A tyrosine on the edge of a β-sheet marks the middle of this site on the ribosomal protein L7Ae/L30e/S12e/Gadd45 from Bacillota. Arginines flank it, and the C-terminal helix adds a hydrophobic patch nearby. The binder is a nanobody of 126 residues. Every structure and every outcome described here is computed, and none has been measured.

Target sequence: MSEKALSLLGMARRAGKLSMQEEANLSAIRSGRAKLLILAEDAGAATAKKYIDKCTYYRVPYVRVEDKTELGMALGTSPRSAVAVLDDGFANRLKELFLS

Starting nanobody: QVQLVESGGGLVQPGGSLRLSCAASGFTYHRYVVQPMGWFRQAPGQGLEAVAAITSIDRITYYADSVKGRFTISRDNSKNTLYLQMNSLRAEDTAVYYCAAMRFIPSTYAEDFDYWGQGTLVTVSS

Predicted starting complex, target first:
Amino acid sequence: MSEKALSLLGMARRAGKLSMQEEANLSAIRSGRAKLLILAEDAGAATAKKYIDKCTYYRVPYVRVEDKTELGMALGTSPRSAVAVLDDGFANRLKELFLS
Amino acid sequence: QVQLVESGGGLVQPGGSLRLSCAASGFTYHRYVVQPMGWFRQAPGQGLEAVAAITSIDRITYYADSVKGRFTISRDNSKNTLYLQMNSLRAEDTAVYYCAAMRFIPSTYAEDFDYWGQGTLVTVSS
Repeated sequence: MSEKALSLLGMARRAGKLSMQEEANLSAIRSGRAKLLILAEDAGAATAKKYIDKCTYYRVPYVRVEDKTELGMALGTSPRSAVAVLDDGFANRLKELFLS
Repeated sequence: QVQLVESGGGLVQPGGSLRLSCAASGFTYHRYVVQPMGWFRQAPGQGLEAVAAITSIDRITYYADSVKGRFTISRDNSKNTLYLQMNSLRAEDTAVYYCAAMRFIPSTYAEDFDYWGQGTLVTVSS
């Protein structure tokens, strides 16, 4: 994950625009509050399937990133399988960075 | 500019096989991004039907019930090319086949696809 994407993710957390817990993430997906789901490539198979199925059903964009540890470090937390971005502005900017 | 160019259509007898290809340019593979590509078809006087789709990562596939077991979708991310292997063709498979692509959402709804090819005609007739 690029340094710009990691920095932007940290800014989104400080702005209160992230969800980092599984049940809250799934709720945000179902409700349309999740604008982008970030899912680690090394997430457990059952966890990954759950998120992908929900994002597909509720038509929430998602990306796969290298690992849980890097995602957690960017957020100042333990390793994270997934993070939901709750703001269109941050989500659109992150999508642009992942395409660069 | 994103461009999708289909090839491989033609006339084939019932029970025959065809392989469709879709070359994408300007729609490059991105390591982190889910980039669904799919095949849609339209028979004369009919609406657009999703045939098959596959994502760039996770390799999640979809097949319409009418083609399941007979058609196989695949992609080569390094060549940025989508394929559809069509076996055991029937007259009902006669249609213009369109390649389509999008980013981020694994969907089979045509309105979610941003980029479309011009189509290639498949005619299954004895």

Numbering runs sequentially along each chain and follows no antibody scheme. In the starting model, binder Tyr32 in CDR1 and Phe104 in CDR3 form backbone hydrogen bonds with the target strand, at Arg64 and Tyr62 respectively, while CDR2 meets the side chains of those two residues. Each variant is made from the template, meaning the best design so far, and is compared with it. Mutations are carried forward only when a variant becomes the template.

D58Y replaces a CDR2 aspartate that hydrogen-bonds to target Tyr62 and forms a salt bridge with target Arg64. The variant is predicted to bind far worse, and the model cannot place it reliably. A small carboxylate can serve both partners at once, so the likely costs are the lost charge and a ring too bulky for the same spot.

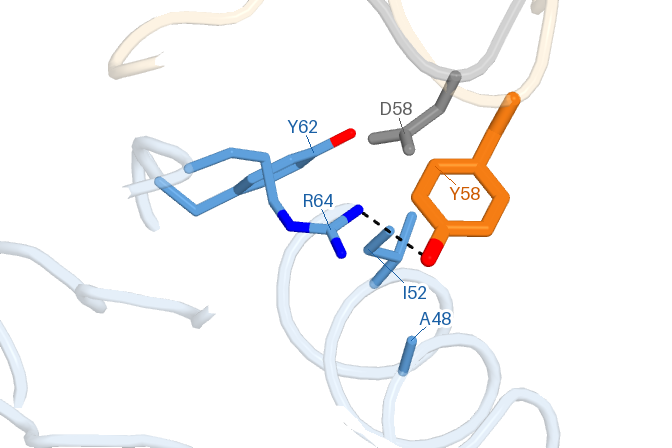
D58Y beside target Ala48, Ile52, Tyr62 and Arg64, with the old side chain gray, the new one orange and the target residues blue. Only one of the repeated predictions is pictured each time, with dashes for its possible hydrogen bonds; a bond that most other predictions lack is treated as absent in the text.

Y32F and D112I come together. Binder Tyr32 lies against target Met1, Arg64, Val65, Glu66 and Phe98, with hydrogen bonds to Glu66 and the Met1 backbone, while Asp112 in CDR3 pairs with target Arg59. The predicted effect is strongly negative, and no dependable pose emerges. Each mutation removes a polar group that has a partner, so either could be responsible.

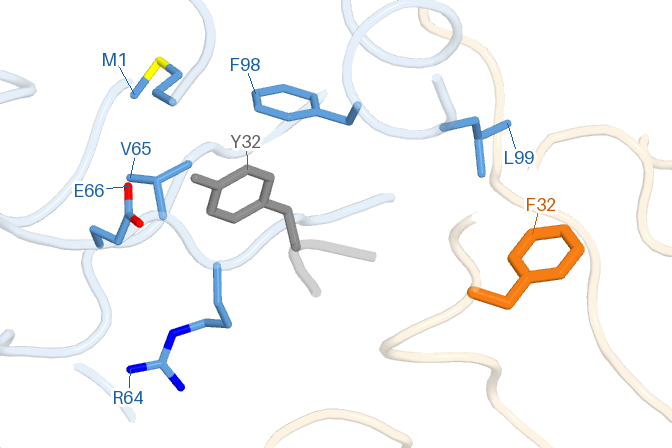
Y32F, overlaid on the template's pose, among target Met1, Arg64, Val65, Glu66, Phe98 and Leu99.

H30Y changes a CDR1 histidine that rests on target Leu99 and hydrogen-bonds to its backbone, and M102K changes a CDR3 methionine with no lasting target contact. The pair comes out far behind in the prediction. Its placement is uncertain, and the effect of the larger ring cannot be separated from that of the new charge in CDR3.

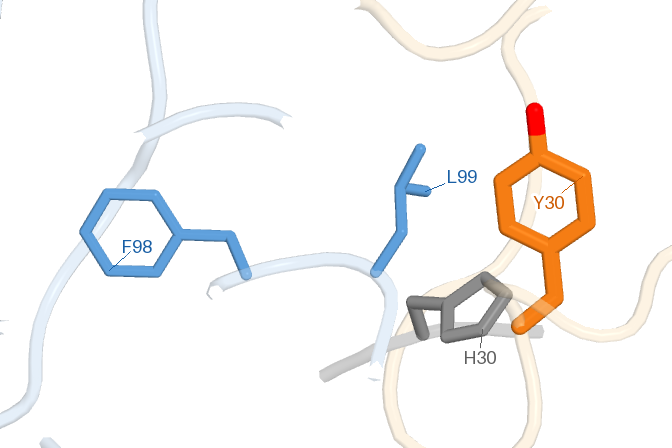
H30Y, overlaid on the template's pose, next to target Phe98 and Leu99.

I105A trims a CDR3 isoleucine that leans on target Arg59 and Pro61. This variant is predicted to bind worse, with no trustworthy view of its contacts. Alanine is probably too short to cover the proline ring and the hydrocarbon stem of the arginine.

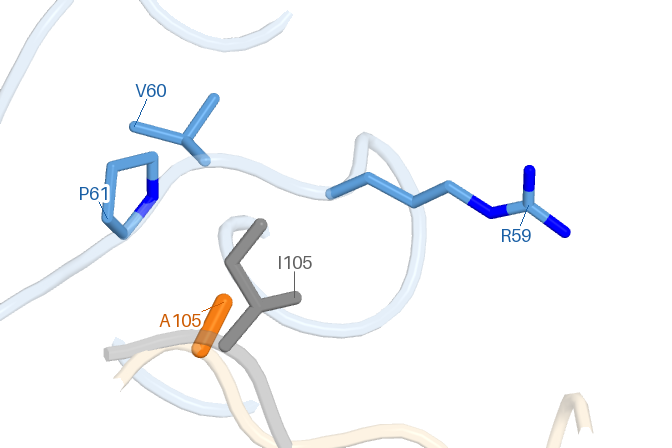
I105A beside target Arg59, Val60 and Pro61.

F104E and P106Q alter the middle of CDR3. Binder Phe104 sits among target Pro61, Val63, Lys95 and Leu99, and binder Pro106 lies against target Thr56 and Tyr62. In the prediction the variant falls far behind and finds no settled position. Burying a carboxylate among mostly nonpolar groups is a plausible penalty, and losing proline may loosen the loop, but their shares are unknown.

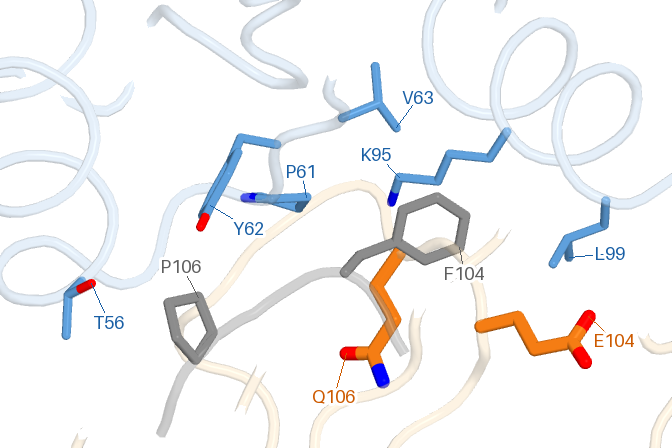
F104E and P106Q, overlaid on the template's pose, with target Thr56, Pro61, Tyr62, Val63, Lys95 and Leu99.

E111D shortens a CDR3 glutamate that only grazes target Arg59. The predicted effect is negative, and the pose becomes unreliable. The charge is retained, so reach toward the arginine may matter, although so faint a contact does not explain the result well.

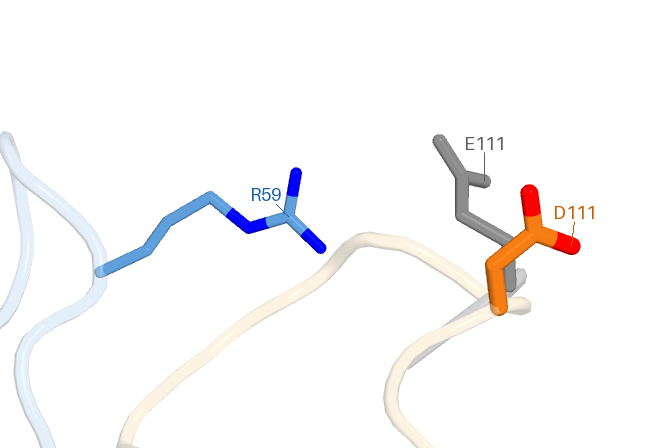
E111D near target Arg59.

H30F puts a purely hydrocarbon ring in place of the binder histidine that touches target Leu99 and bonds to its backbone. The variant is predicted to bind much worse, and its contacts cannot be read with confidence. The larger ring may fit poorly with the loops as they are in this template, and it also has no hydrogen-bond donor to offer.

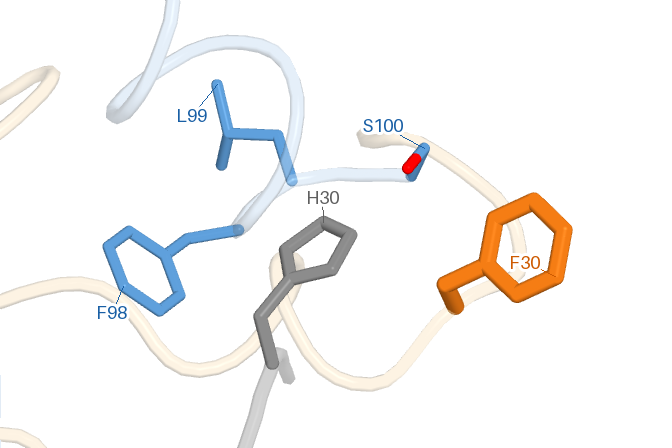
H30F, overlaid on the template's pose, with target Phe98, Leu99 and Ser100.

I105P exchanges the CDR3 isoleucine that covers target Arg59 and Pro61 for proline. It comes out far behind in the prediction, with no clear placement. Proline has less reach and restricts the backbone, which could disturb the neighbouring hydrogen bond between binder Phe104 and target Tyr62.

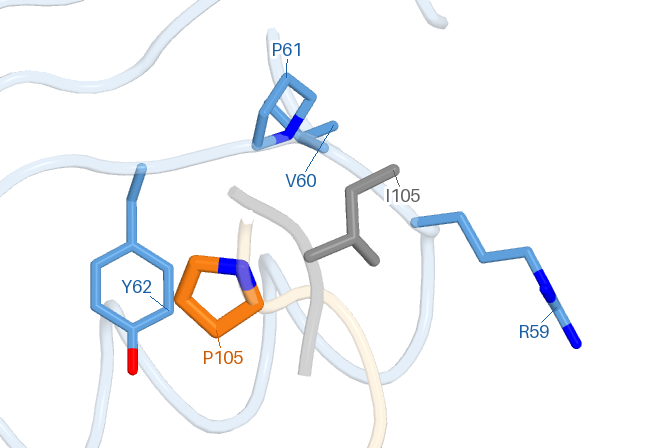
I105P beside target Arg59, Val60, Pro61 and Tyr62.

R59D reverses the charge of the binder's own Arg59, a CDR2 residue that has no persistent contact with the target. The variant comes out far ahead in the prediction and becomes the template. Binder Asp59 has no regular partner either, so direct contacts do not explain the gain. The target carries a net positive charge, and neighbouring binder Asp58 faces target Arg64, so a more acidic CDR2 may suit it at a distance. An effect on loop shape is also possible.

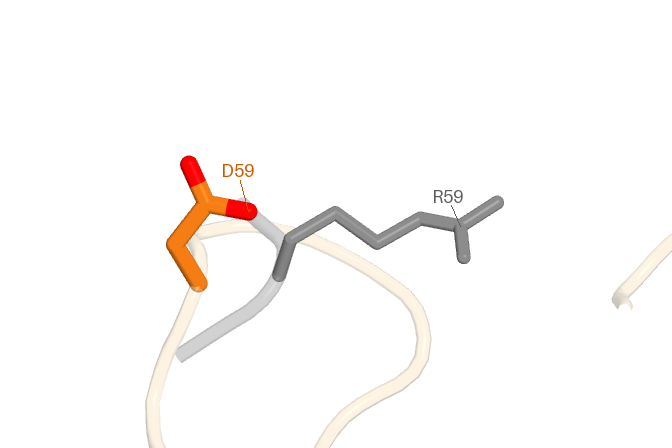
R59D in the binder, with no target residue near enough to be drawn.

F104H places a histidine where the CDR3 phenylalanine nestles among target Pro61, Val63, Lys95 and Leu99. The predicted effect is strongly negative, and the pose is uncertain. A smaller, more polar ring probably fills this hydrophobic hollow poorly, a reading that also fits the earlier variant with glutamate here.

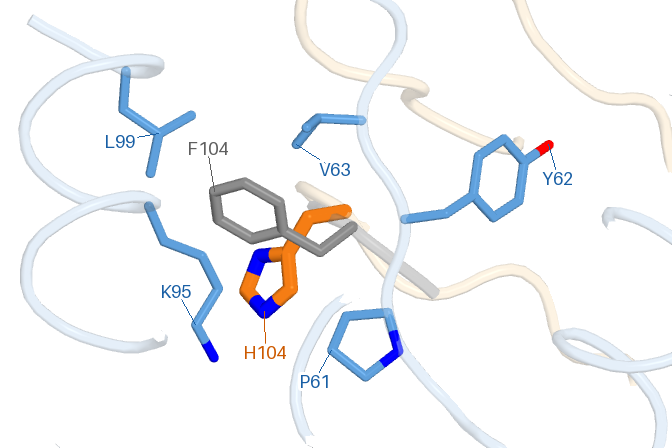
F104H among target Pro61, Tyr62, Val63, Lys95 and Leu99.

H30Y now comes alone, on a template whose His30 rests against target Leu99. This variant is predicted to bind far worse and cannot be positioned reliably. Tyrosine can donate a hydrogen bond yet fares poorly, as phenylalanine does, which suggests that ring size or orientation is the difficulty in this setting.

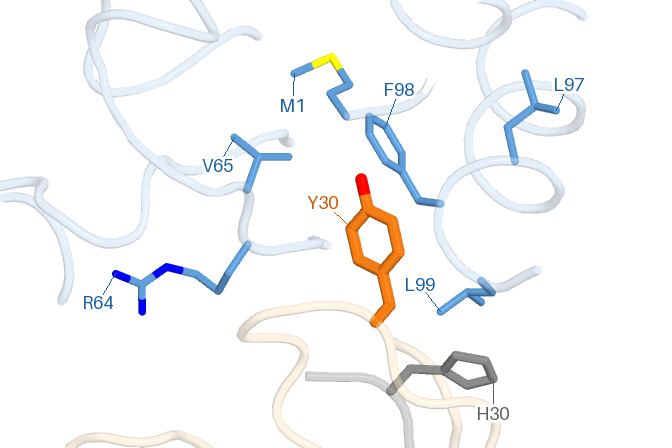
H30Y with target Met1, Arg64, Val65, Leu97, Phe98 and Leu99.

R103Y and Y109G change two CDR3 residues, Arg103 lying on target Leu99 and Tyr109 on target Arg59. Together they come out behind in the prediction. Binder Tyr103 keeps the leucine contact, but Gly109 only brushes the target arginine, and the salt bridge that binder Glu111 makes to it in the template disappears. Binder Arg31 gains a contact with target Glu66. The thinner cover around target Arg59 is a plausible cause, though this pair alone cannot establish it.

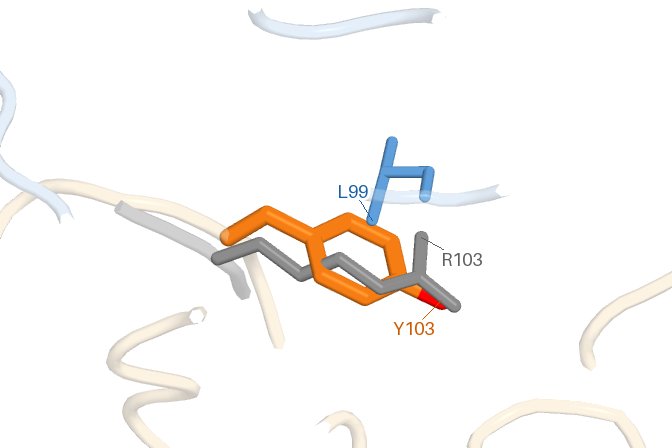
R103Y next to target Leu99.

D58Y and D112W replace two binder aspartates with aromatic residues. Asp58 touches target Ile52, hydrogen-bonds to target Tyr62 and pairs with target Arg64, while Asp112 pairs with target Arg59. Predicted binding is much worse, and the model settles on no firm arrangement. Two salt bridges are given up for bulk, but D58Y has already shown a large penalty alone, so the part played by the tryptophan is unknown.

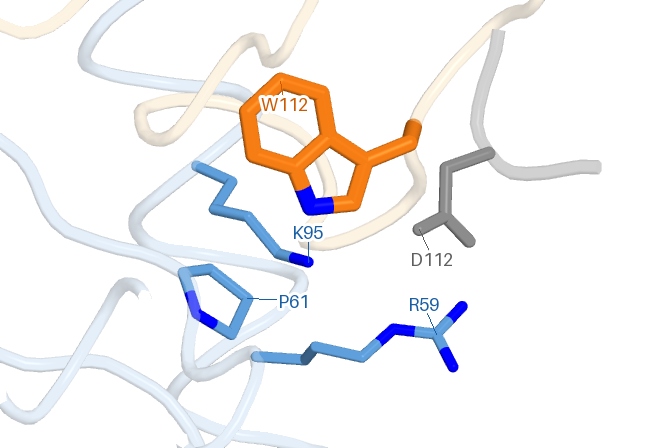
D112W, overlaid on the template's pose, with target Arg59, Pro61 and Lys95.

V33L lengthens a CDR1 valine that sits against target Phe98 and Leu99. The prediction puts the variant far behind and leaves its contacts unresolved. Both side chains are hydrophobic, so shape is the likely issue: the space beside the helix may admit only a short, β-branched residue.

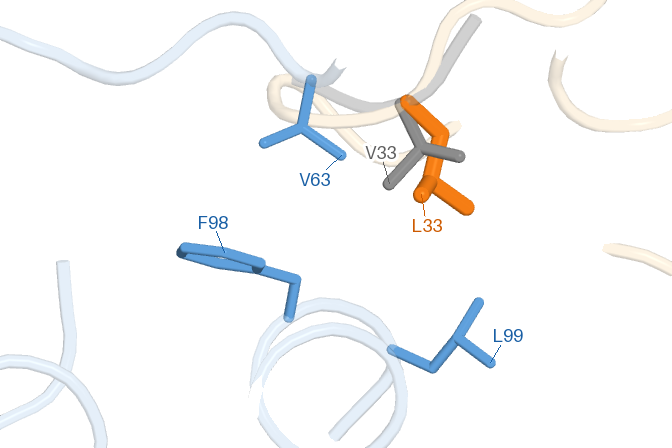
V33L beside target Val63, Phe98 and Leu99.

R103Y, by itself, replaces the CDR3 arginine that lies on target Leu99. The variant is predicted to bind better and becomes the template, carrying R59D with it. Binder Tyr103 touches the same leucine, and its ring probably makes a better nonpolar partner while removing a positive charge near a basic target. The salt bridge from binder Glu111 to target Arg59 is again lost, so that loss can be tolerated. The result points to Y109G as the cost in the earlier pair.

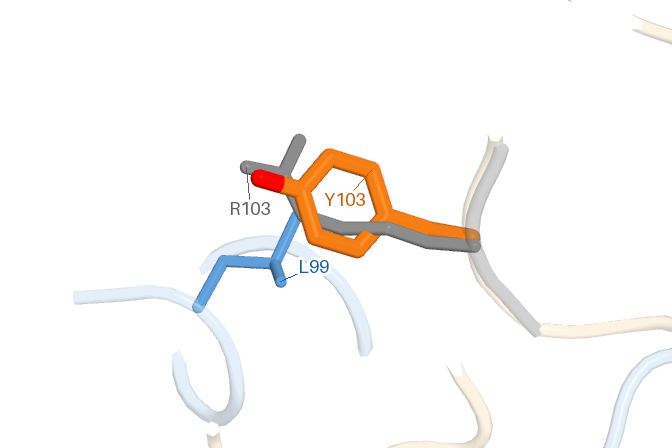
R103Y against target Leu99.

H30Y is next combined with M102G. Binder His30 rests on target Leu99, and Met102 in CDR3 has no regular target partner. The predicted effect is positive, and both mutations join the template. Binder Tyr30 lies on target Leu99 and hydrogen-bonds to its backbone, Gly102 makes no lasting contact, and Glu111 regains its salt bridge with target Arg59. Since H30Y alone is strongly unfavorable on an earlier template, context evidently matters. Glycine may give the loops room or flexibility to seat the tyrosine, but Tyr103 is also new since that test, and neither mutation of this pair can be credited separately.

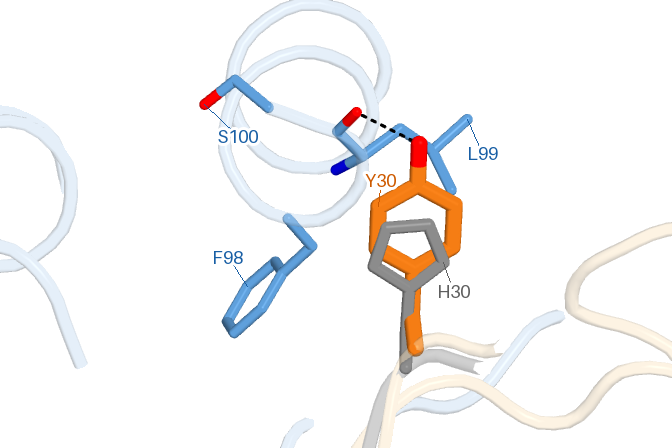
H30Y beside target Phe98, Leu99 and Ser100.

Y32K and P106N touch two loops. Binder Tyr32 now lies across target Glu41, Arg64, Val65 and Glu66 and keeps its backbone bond to Arg64, while binder Pro106 meets target Thr56 and Tyr62. The variant comes out far behind in the prediction, without a credible pose. Lysine might suit the nearby glutamates but lacks the broad face of a ring, and asparagine lacks the rigidity of proline. Either change could unsettle the pairing along the strand.

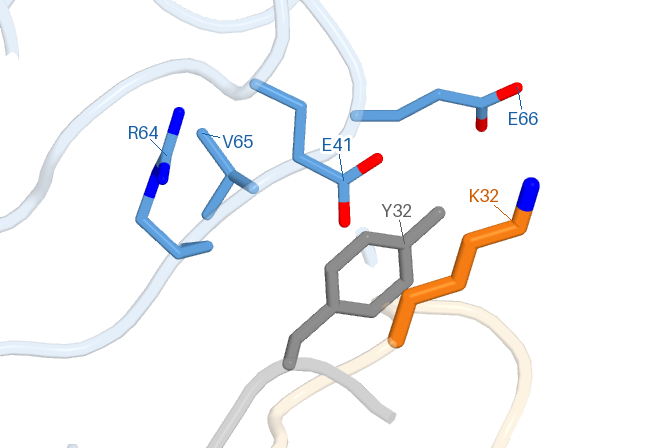
Y32K among target Glu41, Arg64, Val65 and Glu66.

Y109G, by itself, removes the CDR3 ring that leans on target Arg59. The predicted effect is large and negative. Binder Gly109 has no consistent contact, and although Tyr32 picks up packing and a hydrogen bond at target Met1, these do not compensate. The ring probably shields the arginine and helps hold the loop in shape, in keeping with the earlier pair that includes this mutation.

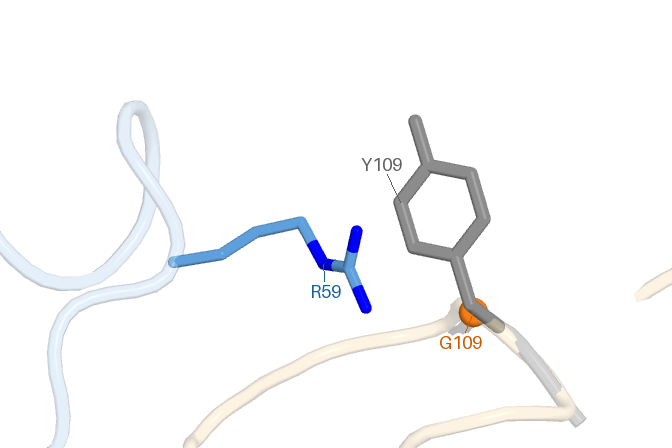
Y109G near target Arg59.

I105Y puts an aromatic ring in place of the CDR3 isoleucine over target Arg59 and Pro61. It is predicted to bind worse. Binder Tyr105 touches the same two residues, so the contacts do not explain the drop. With alanine and proline also behind, a medium-sized aliphatic side chain seems to fit best.

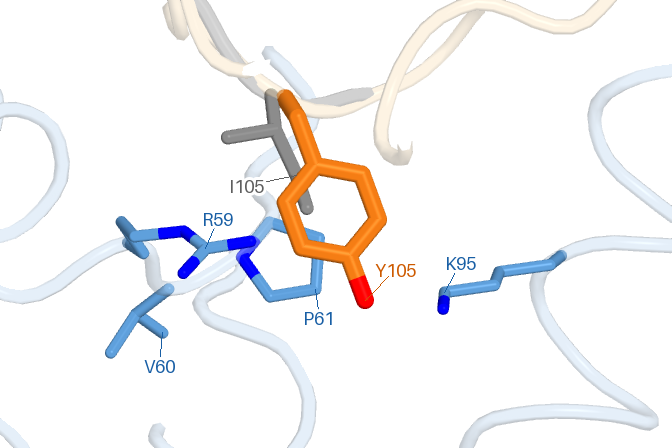
I105Y with target Arg59, Val60, Pro61 and Lys95.

The best design overall carries H30Y, R59D, M102G and R103Y. It is predicted to bind far better than the starting nanobody, and its interface is modelled with confidence.

Final nanobody: QVQLVESGGGLVQPGGSLRLSCAASGFTYYRYVVQPMGWFRQAPGQGLEAVAAITSIDDITYYADSVKGRFTISRDNSKNTLYLQMNSLRAEDTAVYYCAAGYFIPSTYAEDFDYWGQGTLVTVSS

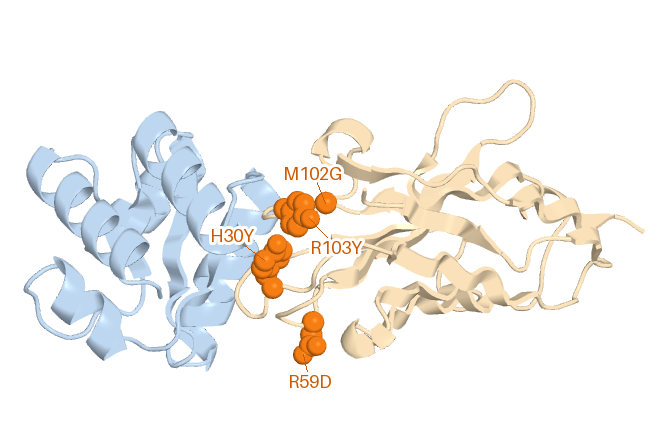
The whole final complex, with the target pale blue, the binder pale orange and the side chains that differ from the start as orange spheres.

The predictions favor a binder that pairs its backbone with the target strand at Tyr62 and Arg64, through binder Phe104 and Tyr32. Position 104 appears to need a large nonpolar ring for the hollow formed by target Pro61, Val63, Lys95 and Leu99. Beside it, isoleucine is preferred at 105 over alanine, proline or tyrosine. Binder Tyr32 and Pro106 are best kept, although they are changed only in pairs. At the target's C-terminal helix, the favored binder residues are a compact valine at 33 and a tyrosine at 103, while tyrosine at 30 is favored only in the company of Gly102 and Tyr103.

Around the target's arginines, the predictions favor acidic side chains. Binder Asp58 serves target Arg64 and Tyr62, and aspartate is much preferred to arginine at binder position 59, even without a direct contact. Target Arg59 is met by binder Glu111 and Asp112 and covered by the ring of Tyr109. The changes to avoid are trading the aspartates for bulky residues, shortening Glu111, stripping the ring from 109, making 104 polar, and enlarging 30 or 33 alone.